The target is an RNA polymerase sigma-70 region 2 domain-containing protein from Micrococcales: MSTDNEIIERSRESPGAFAEVFDRHARTVHRYAARRLDAGVADDVMSETFLVAFERRTAFDGSANALPWLLGIATNLIKKHAPLEARAWKGNFQC

The starting design is a 91-residue minibinder: SLEEARAEIAGVFLLLELYEVLLKGDPEELERAMKKFLKESKLLGISDEEMNEFIKKAVEAVREGKEEEFFEIVREAMKKVIKALKEEEEQ

The predicted pose of the binder on its target:
């Protein structure tokens, strides 16, 4: 079973590999957001977390477990909650 | 089902991979990425019509600045997958 670091490294050249990161952690990230936000907003935070993580996958720190990194992204999105619609990819991901 | 959710999320990241290659604009990388996208999407059970629509949206995002429509598709697919995963957990 590959570590999250091994998967994320592979995803640099084969981005489809990132699906395993989602499969491993999406439920936990969603639960984390749902404890802090209404259900519809929690769904938005979950999806945006993985889009941000995917965009920033080259900056991942190499940990065997990506969950702390993913929850850090989710925490920032929760704190900065505003419309998480289409413009988030352009604005928030570059900060 | 869990199997269906896994297939759908794999398709999402395949589509994101194609989008990134389109952004780079390297013809040789694009040819390889297109062949990979078509092959893997077929194995996932995505129809030819759906594949063509996804390719069209990715191309429009890059060439016509229609990123909002493209990422709305991606986000909605992720939300559908998480709903399926939550339903599996509750059962």
């Amino acid at each position: 079973m590959s570590t999250d670091n091994e998967i994320i490294e592979r995803s640099r050249e084969s981005p489809g590999a990132f699906a395993e990161v989602f499969d491993r952690h999406a439920r936990t990230v969603h639960r984390y957001a749902a404890r802090r936000l209404d259900a519809g907003v929690a769904d938005d935070v979950m999806s945006e977390t993985f889009l941000v993580a995917f965009e920033r996958r080259t900056a991942f720190d190499g940990s065997a477990n990506a969950l702390p990194w993913l929850l850090g992204i989710a925490t920032n999105l929760i704190k900065k909650h505003a419309p998480l619609e289409a413009r988030a990819w352009k604005g928030n991901f570059q900060c | 089902s869990l199997e269906e959710a896994r297939a759908e999320i794999a398709g999402v990241f395949l589509l994101l991979e194609l989008y990134e290659v389109l952004l780079k604009g390297d013809p040789e990388e694009l040819e390889r990425a297109m062949k990979k996208f078509l092959k893997e999407s077929k194995l996932l059970g995505i129809s030819d019509e759906e594949m063509n629509e996804f390719i069209k949206k990715a191309v429009e995002a890059v060439r016509e600045g229609k990123e909002e429509e493209f990422f709305e598709i991606v986000r909605e697919a992720m939300k559908k997958v998480i709903k399926a995963l939550k339903e599996e957990e509750e059962q």

The site is almost entirely helical. Target residues Phe18, Phe22, Phe50, Leu51 and Phe54 form a hydrophobic patch, bordered by charged side chains such as Arg27, Asp44, Glu48, Glu55 and Arg57. The binder covers it mainly with helices 1 and 4. Every structure and binding effect described here is computed, not measured. Each round mutates the baseline, the best binder design so far.

## Round 1: Two isoleucines

Leu16Ile + Glu17Ile is dropped, as it is predicted to bind far worse. In the baseline's helix 1, Leu16 rests against target Phe54 and Glu17 against target Pro15. The variant cannot be placed reliably on the target. Isoleucine branches close to the backbone and may fit these helical positions poorly, but either mutation could be responsible.

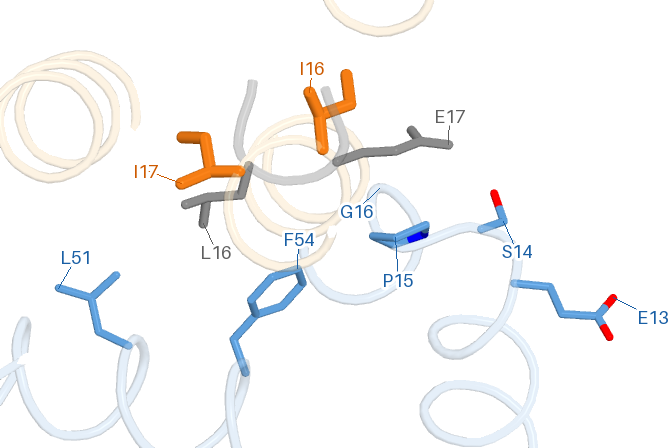
Leu16Ile + Glu17Ile overlaid on the baseline pose, with old side chains gray, new ones orange and target residues, including Pro15 and Phe54, blue. Dashes in these pictures mark polar contacts in a single prediction; a bond that most other predictions lack is treated as absent in the text.

## Round 2: The phenylalanines

The affinity of Phe13Leu + Phe71Trp is estimated to be far below the baseline's. Binder Phe13 nestles among target Phe18, Ala19, Phe22 and Phe54, while binder Phe71, on helix 4, meets target Leu51. No dependable complex emerges after the swap. Leucine may underfill the aromatic cluster, or tryptophan may crowd its neighbors.

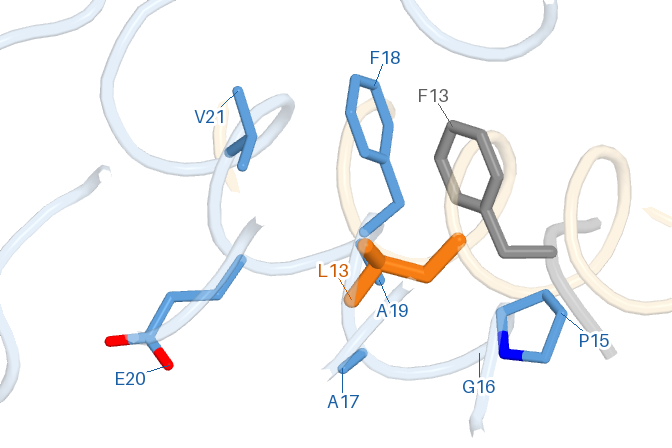
Phe13Leu overlaid on the baseline pose, near target Phe18 and Ala19.

## Round 3: Two leucines

With Glu20Leu + Met78Leu, the modelled grip stays about the same, and the baseline stands. Binder position 20 gives up its salt bridge to target Arg57 and lies against target Phe54 and Glu55. Binder Leu78 keeps methionine's contacts with target Phe22 and Ser47 but loses Phe50. The binder's Glu17 takes over the salt bridge, which may offset the losses.

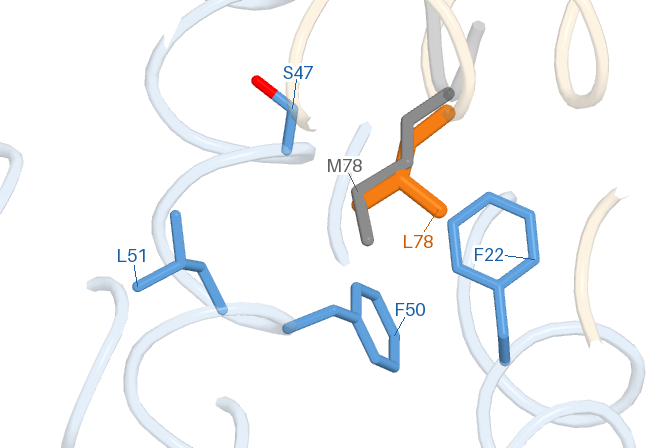
Met78Leu beside target Phe22, Ser47, Phe50 and Leu51.

## Round 4: Replacing two glutamates

Glu17Arg + Glu67Ile is predicted to diminish binding sharply. Binder Glu17 touches target Pro15 in the baseline, whereas Glu67 has no regular partner. The variant's placement is uncertain. Since position 17 can reach target Arg57, repulsion between the two arginines is a plausible cause.

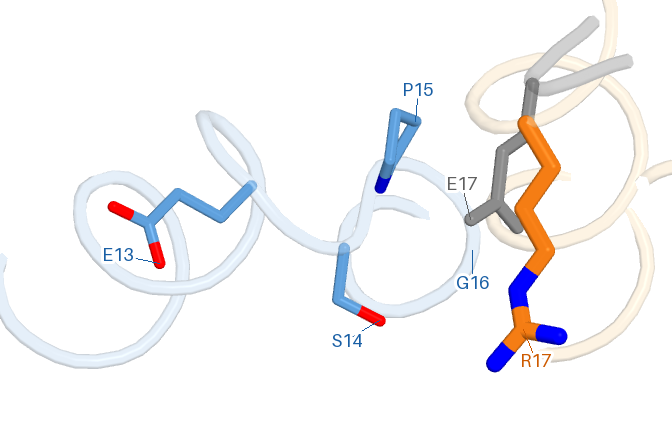
Glu17Arg overlaid on the baseline pose, near target Ser14 and Pro15.

## Round 5: Along helix 4

Set against the baseline, Met78Gln + Lys79Val + Ile82Val shows far inferior computed binding. Originally, binder Met78 touches the hydrophobic patch, Lys79 pairs with target Asp44, and Ile82 sits among target Ala26, Arg27, His30 and Met46. The variant has no trustworthy pose. Added polarity, a missing charge and a shorter side chain could each contribute.

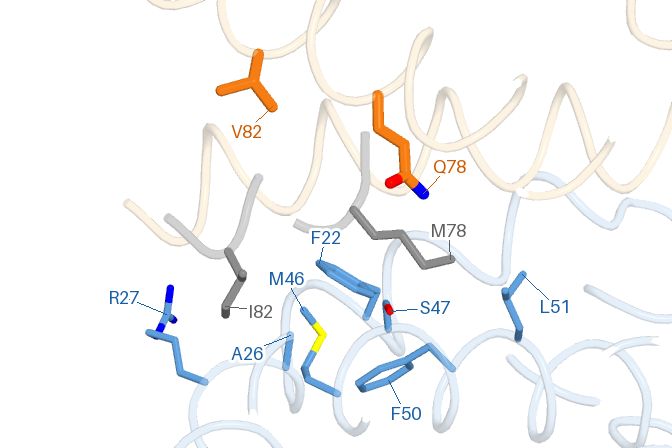
Met78Gln + Ile82Val overlaid on the baseline pose, near target Phe22, Arg27 and Met46.

## Round 6: Positions 17 and 20

There is reason to expect that Glu17Asp + Glu20Leu makes binding stronger, and it becomes the baseline. Binder Asp17 keeps the contact with target Pro15, adds Phe54 and takes over the salt bridge to Arg57. Binder Leu20 lies against target Phe54 and Glu55. Nearby, binder Ala10 and Leu14 gain contacts with target Gly16.

The division of labor looks sensible: a short acid handles the charge while leucine covers an aromatic ring. Round 3 has a similar arrangement with glutamate and no gain, which hints that aspartate fits better, although that variant also differs at position 78.

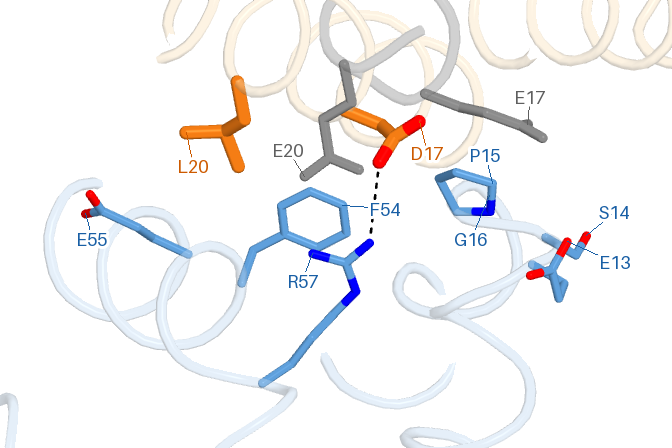
Glu17Asp + Glu20Leu with target Pro15, Phe54, Glu55 and Arg57.

## Round 7: Charges on three helices

Leu23Glu + Glu40Lys + Glu88Leu is predicted to bind far worse and is discarded. Of the original residues, only Glu40 on binder helix 2 consistently touches the target, through a hydrogen bond to its Ser14. The new complex is too uncertain to interpret. Lysine cannot accept that hydrogen bond, though the other mutations might also disturb the binder's fold.

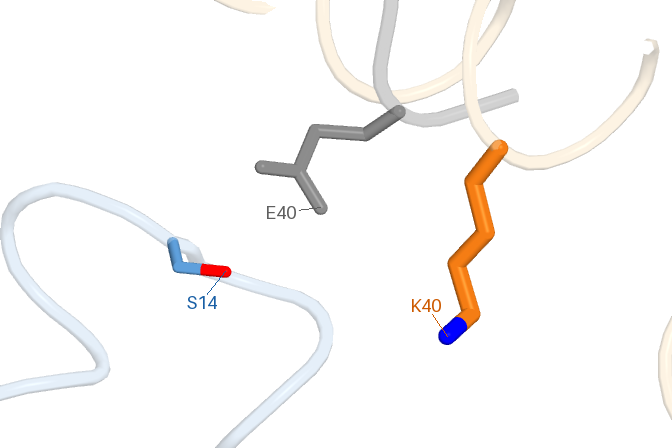
Glu40Lys overlaid on the baseline pose, beside target Ser14.

## Round 8: Positions 71 and 78

The estimated affinity of Phe71Lys + Met78Leu is close to the baseline's, so the pair is not adopted. Binder Lys71 still touches target Leu51 and adds a salt bridge to Glu55, as suits a hydrocarbon stem with a charged tip. Binder Leu78 loses methionine's contacts with target Phe50 and Leu51. Gain and loss may cancel.

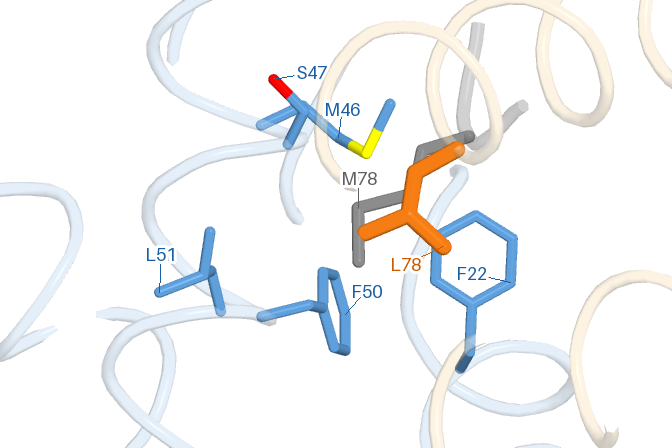
Met78Leu among target Phe22, Ser47, Phe50 and Leu51.

## Round 9: Positions 20, 71 and 89

The predicted grip loosens with Leu20Gln + Phe71Val + Glu89Thr, and the baseline stays. Binder Gln20 only grazes target Phe54 and Glu55, where leucine sits snugly. Binder Val71 still reaches target Leu51, but Val74 no longer does. Binder position 89 trades a salt bridge with target Arg31 for a hydrogen bond to Arg27. Thinner hydrophobic coverage may explain the decline.

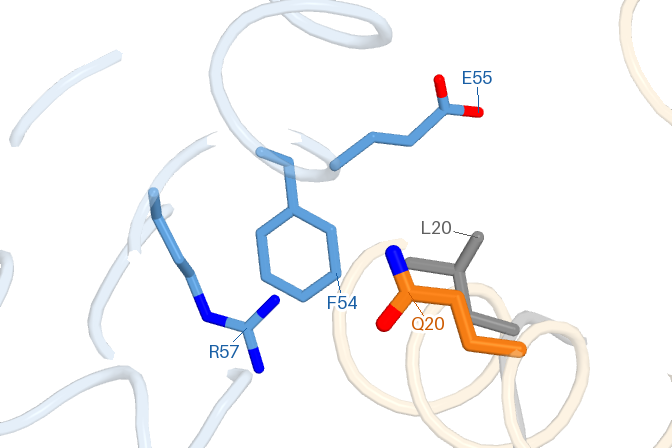
Leu20Gln facing target Phe54, Glu55 and Arg57.

## Round 10: Near both ends

According to the model, Ile9Tyr + Glu89Lys likely weakens binding greatly. Binder Ile9 fits against target Ala19 and Phe22, and binder Glu89 pairs with target Arg31. The variant finds no convincing position. Tyrosine may be too bulky, and lysine would put a positive charge near an arginine.

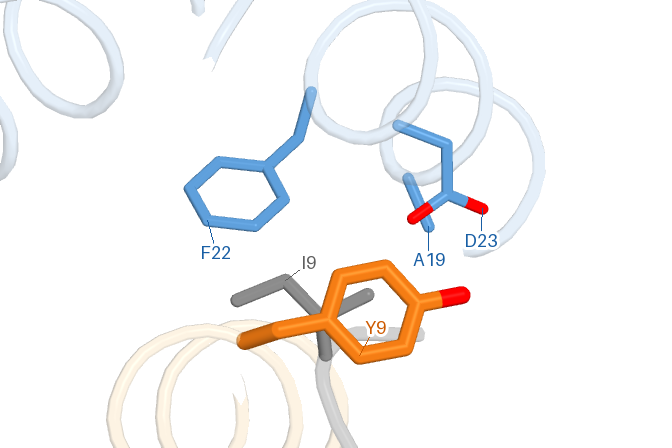
Ile9Tyr near target Ala19, Phe22 and Asp23.

## Round 11: Glycine and methionine

Compared with the baseline, Asp17Gly + Val74Met is far inferior in predicted binding. Binder Val74 touches target Leu51 beforehand, but methionine's contacts cannot be read from the uncertain complex. Glycine removes the side chain that engages target Pro15, Phe54 and Arg57, and it tends to destabilize helices, making it the likelier culprit.

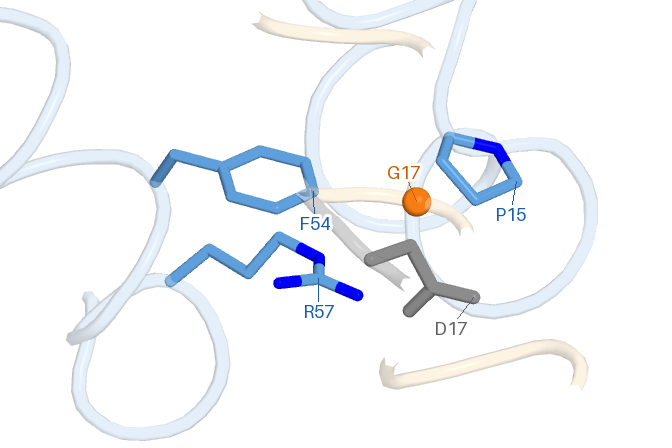
Asp17Gly with target Pro15, Phe54 and Arg57.

## Round 12: One face of helix 4

Phe71Lys + Val74Met + Met78Leu is expected to strengthen binding, and all three mutations join the baseline. Binder Lys71 again touches target Leu51 and pairs with Glu55, while binder Leu78 meets target Phe22 and Ser47. Binder Met74, like valine before it, contacts target Leu51. On helix 1, Phe13 exchanges target Phe22 for Phe50.

Only Val74Met separates this variant from round 8, so it makes the difference in this background. Its longer, flexible side chain may fill the space around target Leu51 more fully.

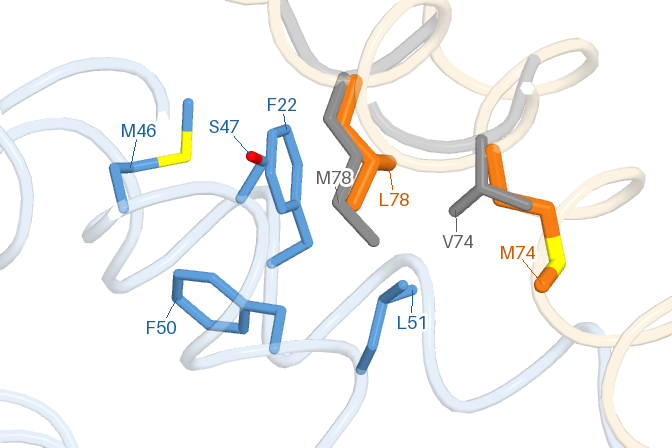
Val74Met + Met78Leu beside target Phe22, Ser47, Phe50 and Leu51.

## Round 13: Positions 18, 41 and 75

Leu18Ala + Ser41Leu + Arg75Val is dropped, with much worse binding predicted. Binder positions 18 and 41 have no lasting target contact before or after. Binder Arg75 stretches across target Ser47, Glu48 and Leu51, forming a salt bridge with Glu48, whereas valine reaches only Ser47. Binder Lys71 also slips off target Leu51. Lost reach and charge are plausible causes.

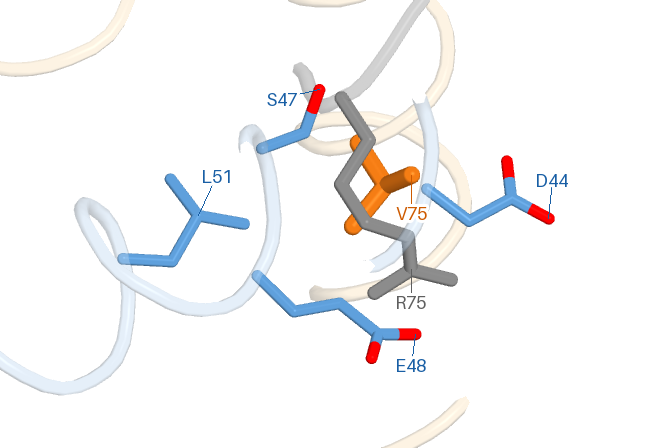
Arg75Val near target Ser47, Glu48 and Leu51.

## Round 14: Helices 3 and 4

The affinity of Ala58Leu + Arg75Val is estimated to be much lower than the baseline's. Neither residue at binder position 58 engages the target, and Val75 again retains only target Ser47. Binder Lys71 loses both target Leu51 and Glu55. New contacts from binder Lys36 to target Arg12 and Glu13 apparently cannot compensate.

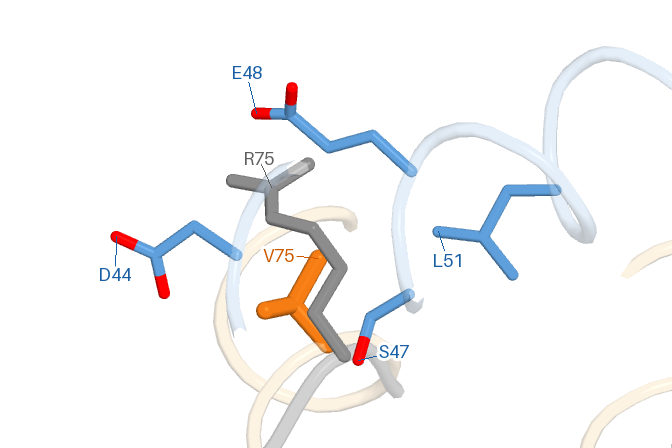
Arg75Val with target Asp44, Ser47, Glu48 and Leu51.

## Round 15: Two arginines

Lys71Arg + Glu89Arg leaves the modelled grip about where it is, so the baseline holds. Binder Arg71 keeps lysine's partners and adds a salt bridge to target Glu48. Binder position 89 loses its salt bridge, now with target Arg27, and binder Arg75 lets go of target Leu51. These changes may balance out.

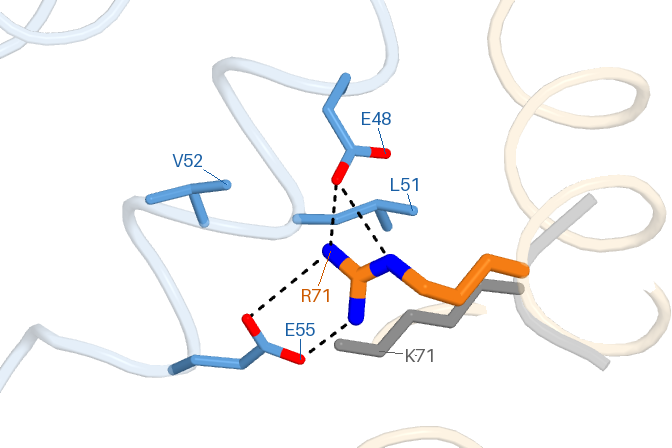
Lys71Arg facing target Glu48, Leu51 and Glu55.

## Round 16: Positions 14 and 75

The model suggests that Leu14Glu + Arg75Val greatly diminishes binding. Binder Glu14 keeps the contact with target Pro15 and adds a hydrogen bond to the backbone of Gly16. Binder Val75 touches target Glu48 and Leu51 without a salt bridge, while binder Lys71 and Met74 both lose that leucine. Arg75Val is never tested alone, but its poor showing with different companions points to the arginine's importance.

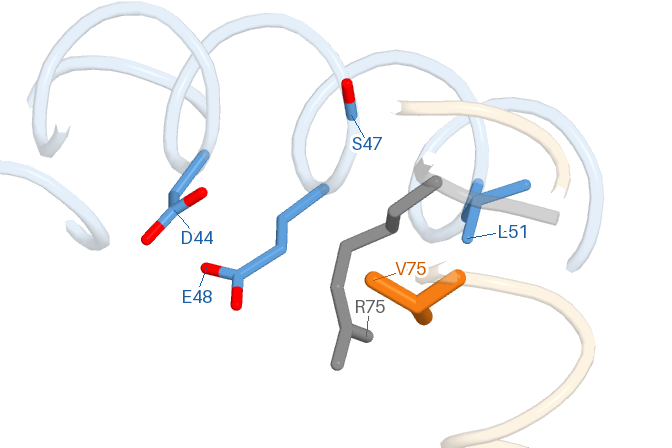
Arg75Val beside target Ser47, Glu48 and Leu51.

## Round 17: Positions 44, 67 and 80

Against the baseline, the computed binding of Leu44Ile + Glu67Pro + Lys80Glu is far inferior. Binder Glu67 sits near the like charge of target Glu55, so replacing it might seem helpful. None of the new residues holds a target contact, and binder Lys71 loses target Leu51. The contacts hardly explain so large a drop, though proline may distort helix 4.

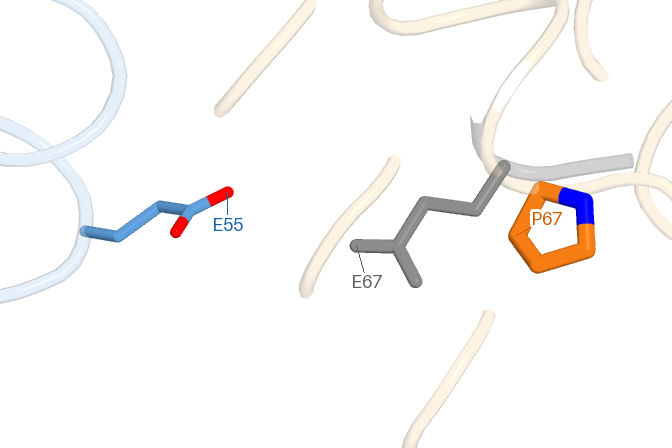
Glu67Pro near target Glu55.

## What this target wants

The best design comes from round 12 and carries Glu17Asp + Glu20Leu + Phe71Lys + Val74Met + Met78Leu. It is predicted to bind far better than the starting design.

Its sequence is: SLEEARAEIAGVFLLLDLYLVLLKGDPEELERAMKKFLKESKLLGISDEEMNEFIKKAVEAVREGKEEEFKEIMREALKKVIKALKEEEEQ

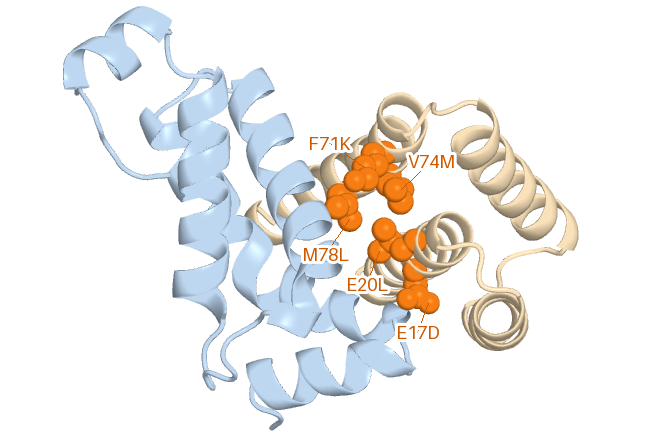
The final complex, with the target pale blue, the binder pale orange and side chains that differ from the start as orange spheres.

The predictions favor broad hydrophobic coverage of the target's patch. On binder helix 1, that means Ile9, an aromatic Phe13, and leucines at 16 and 20 against target Phe54. On helix 4, it means methionine at 74 against target Leu51, leucine or methionine at 78, and Ile82.

Around the patch, they favor complementary charges: an acid at binder position 17 for target Arg57, lysine or arginine at 71 for target Glu55, and a long, positive Arg75 for target Glu48.

They disfavor variants that remove the acid at binder position 17, shorten Arg75 to valine, put glutamine at 20 or 78, resize Ile9 or Phe13, reverse the charge of Glu40, or introduce glycine or proline into the contacting helices. Each of these mutations appears only alongside others, so the individual warnings remain inferences.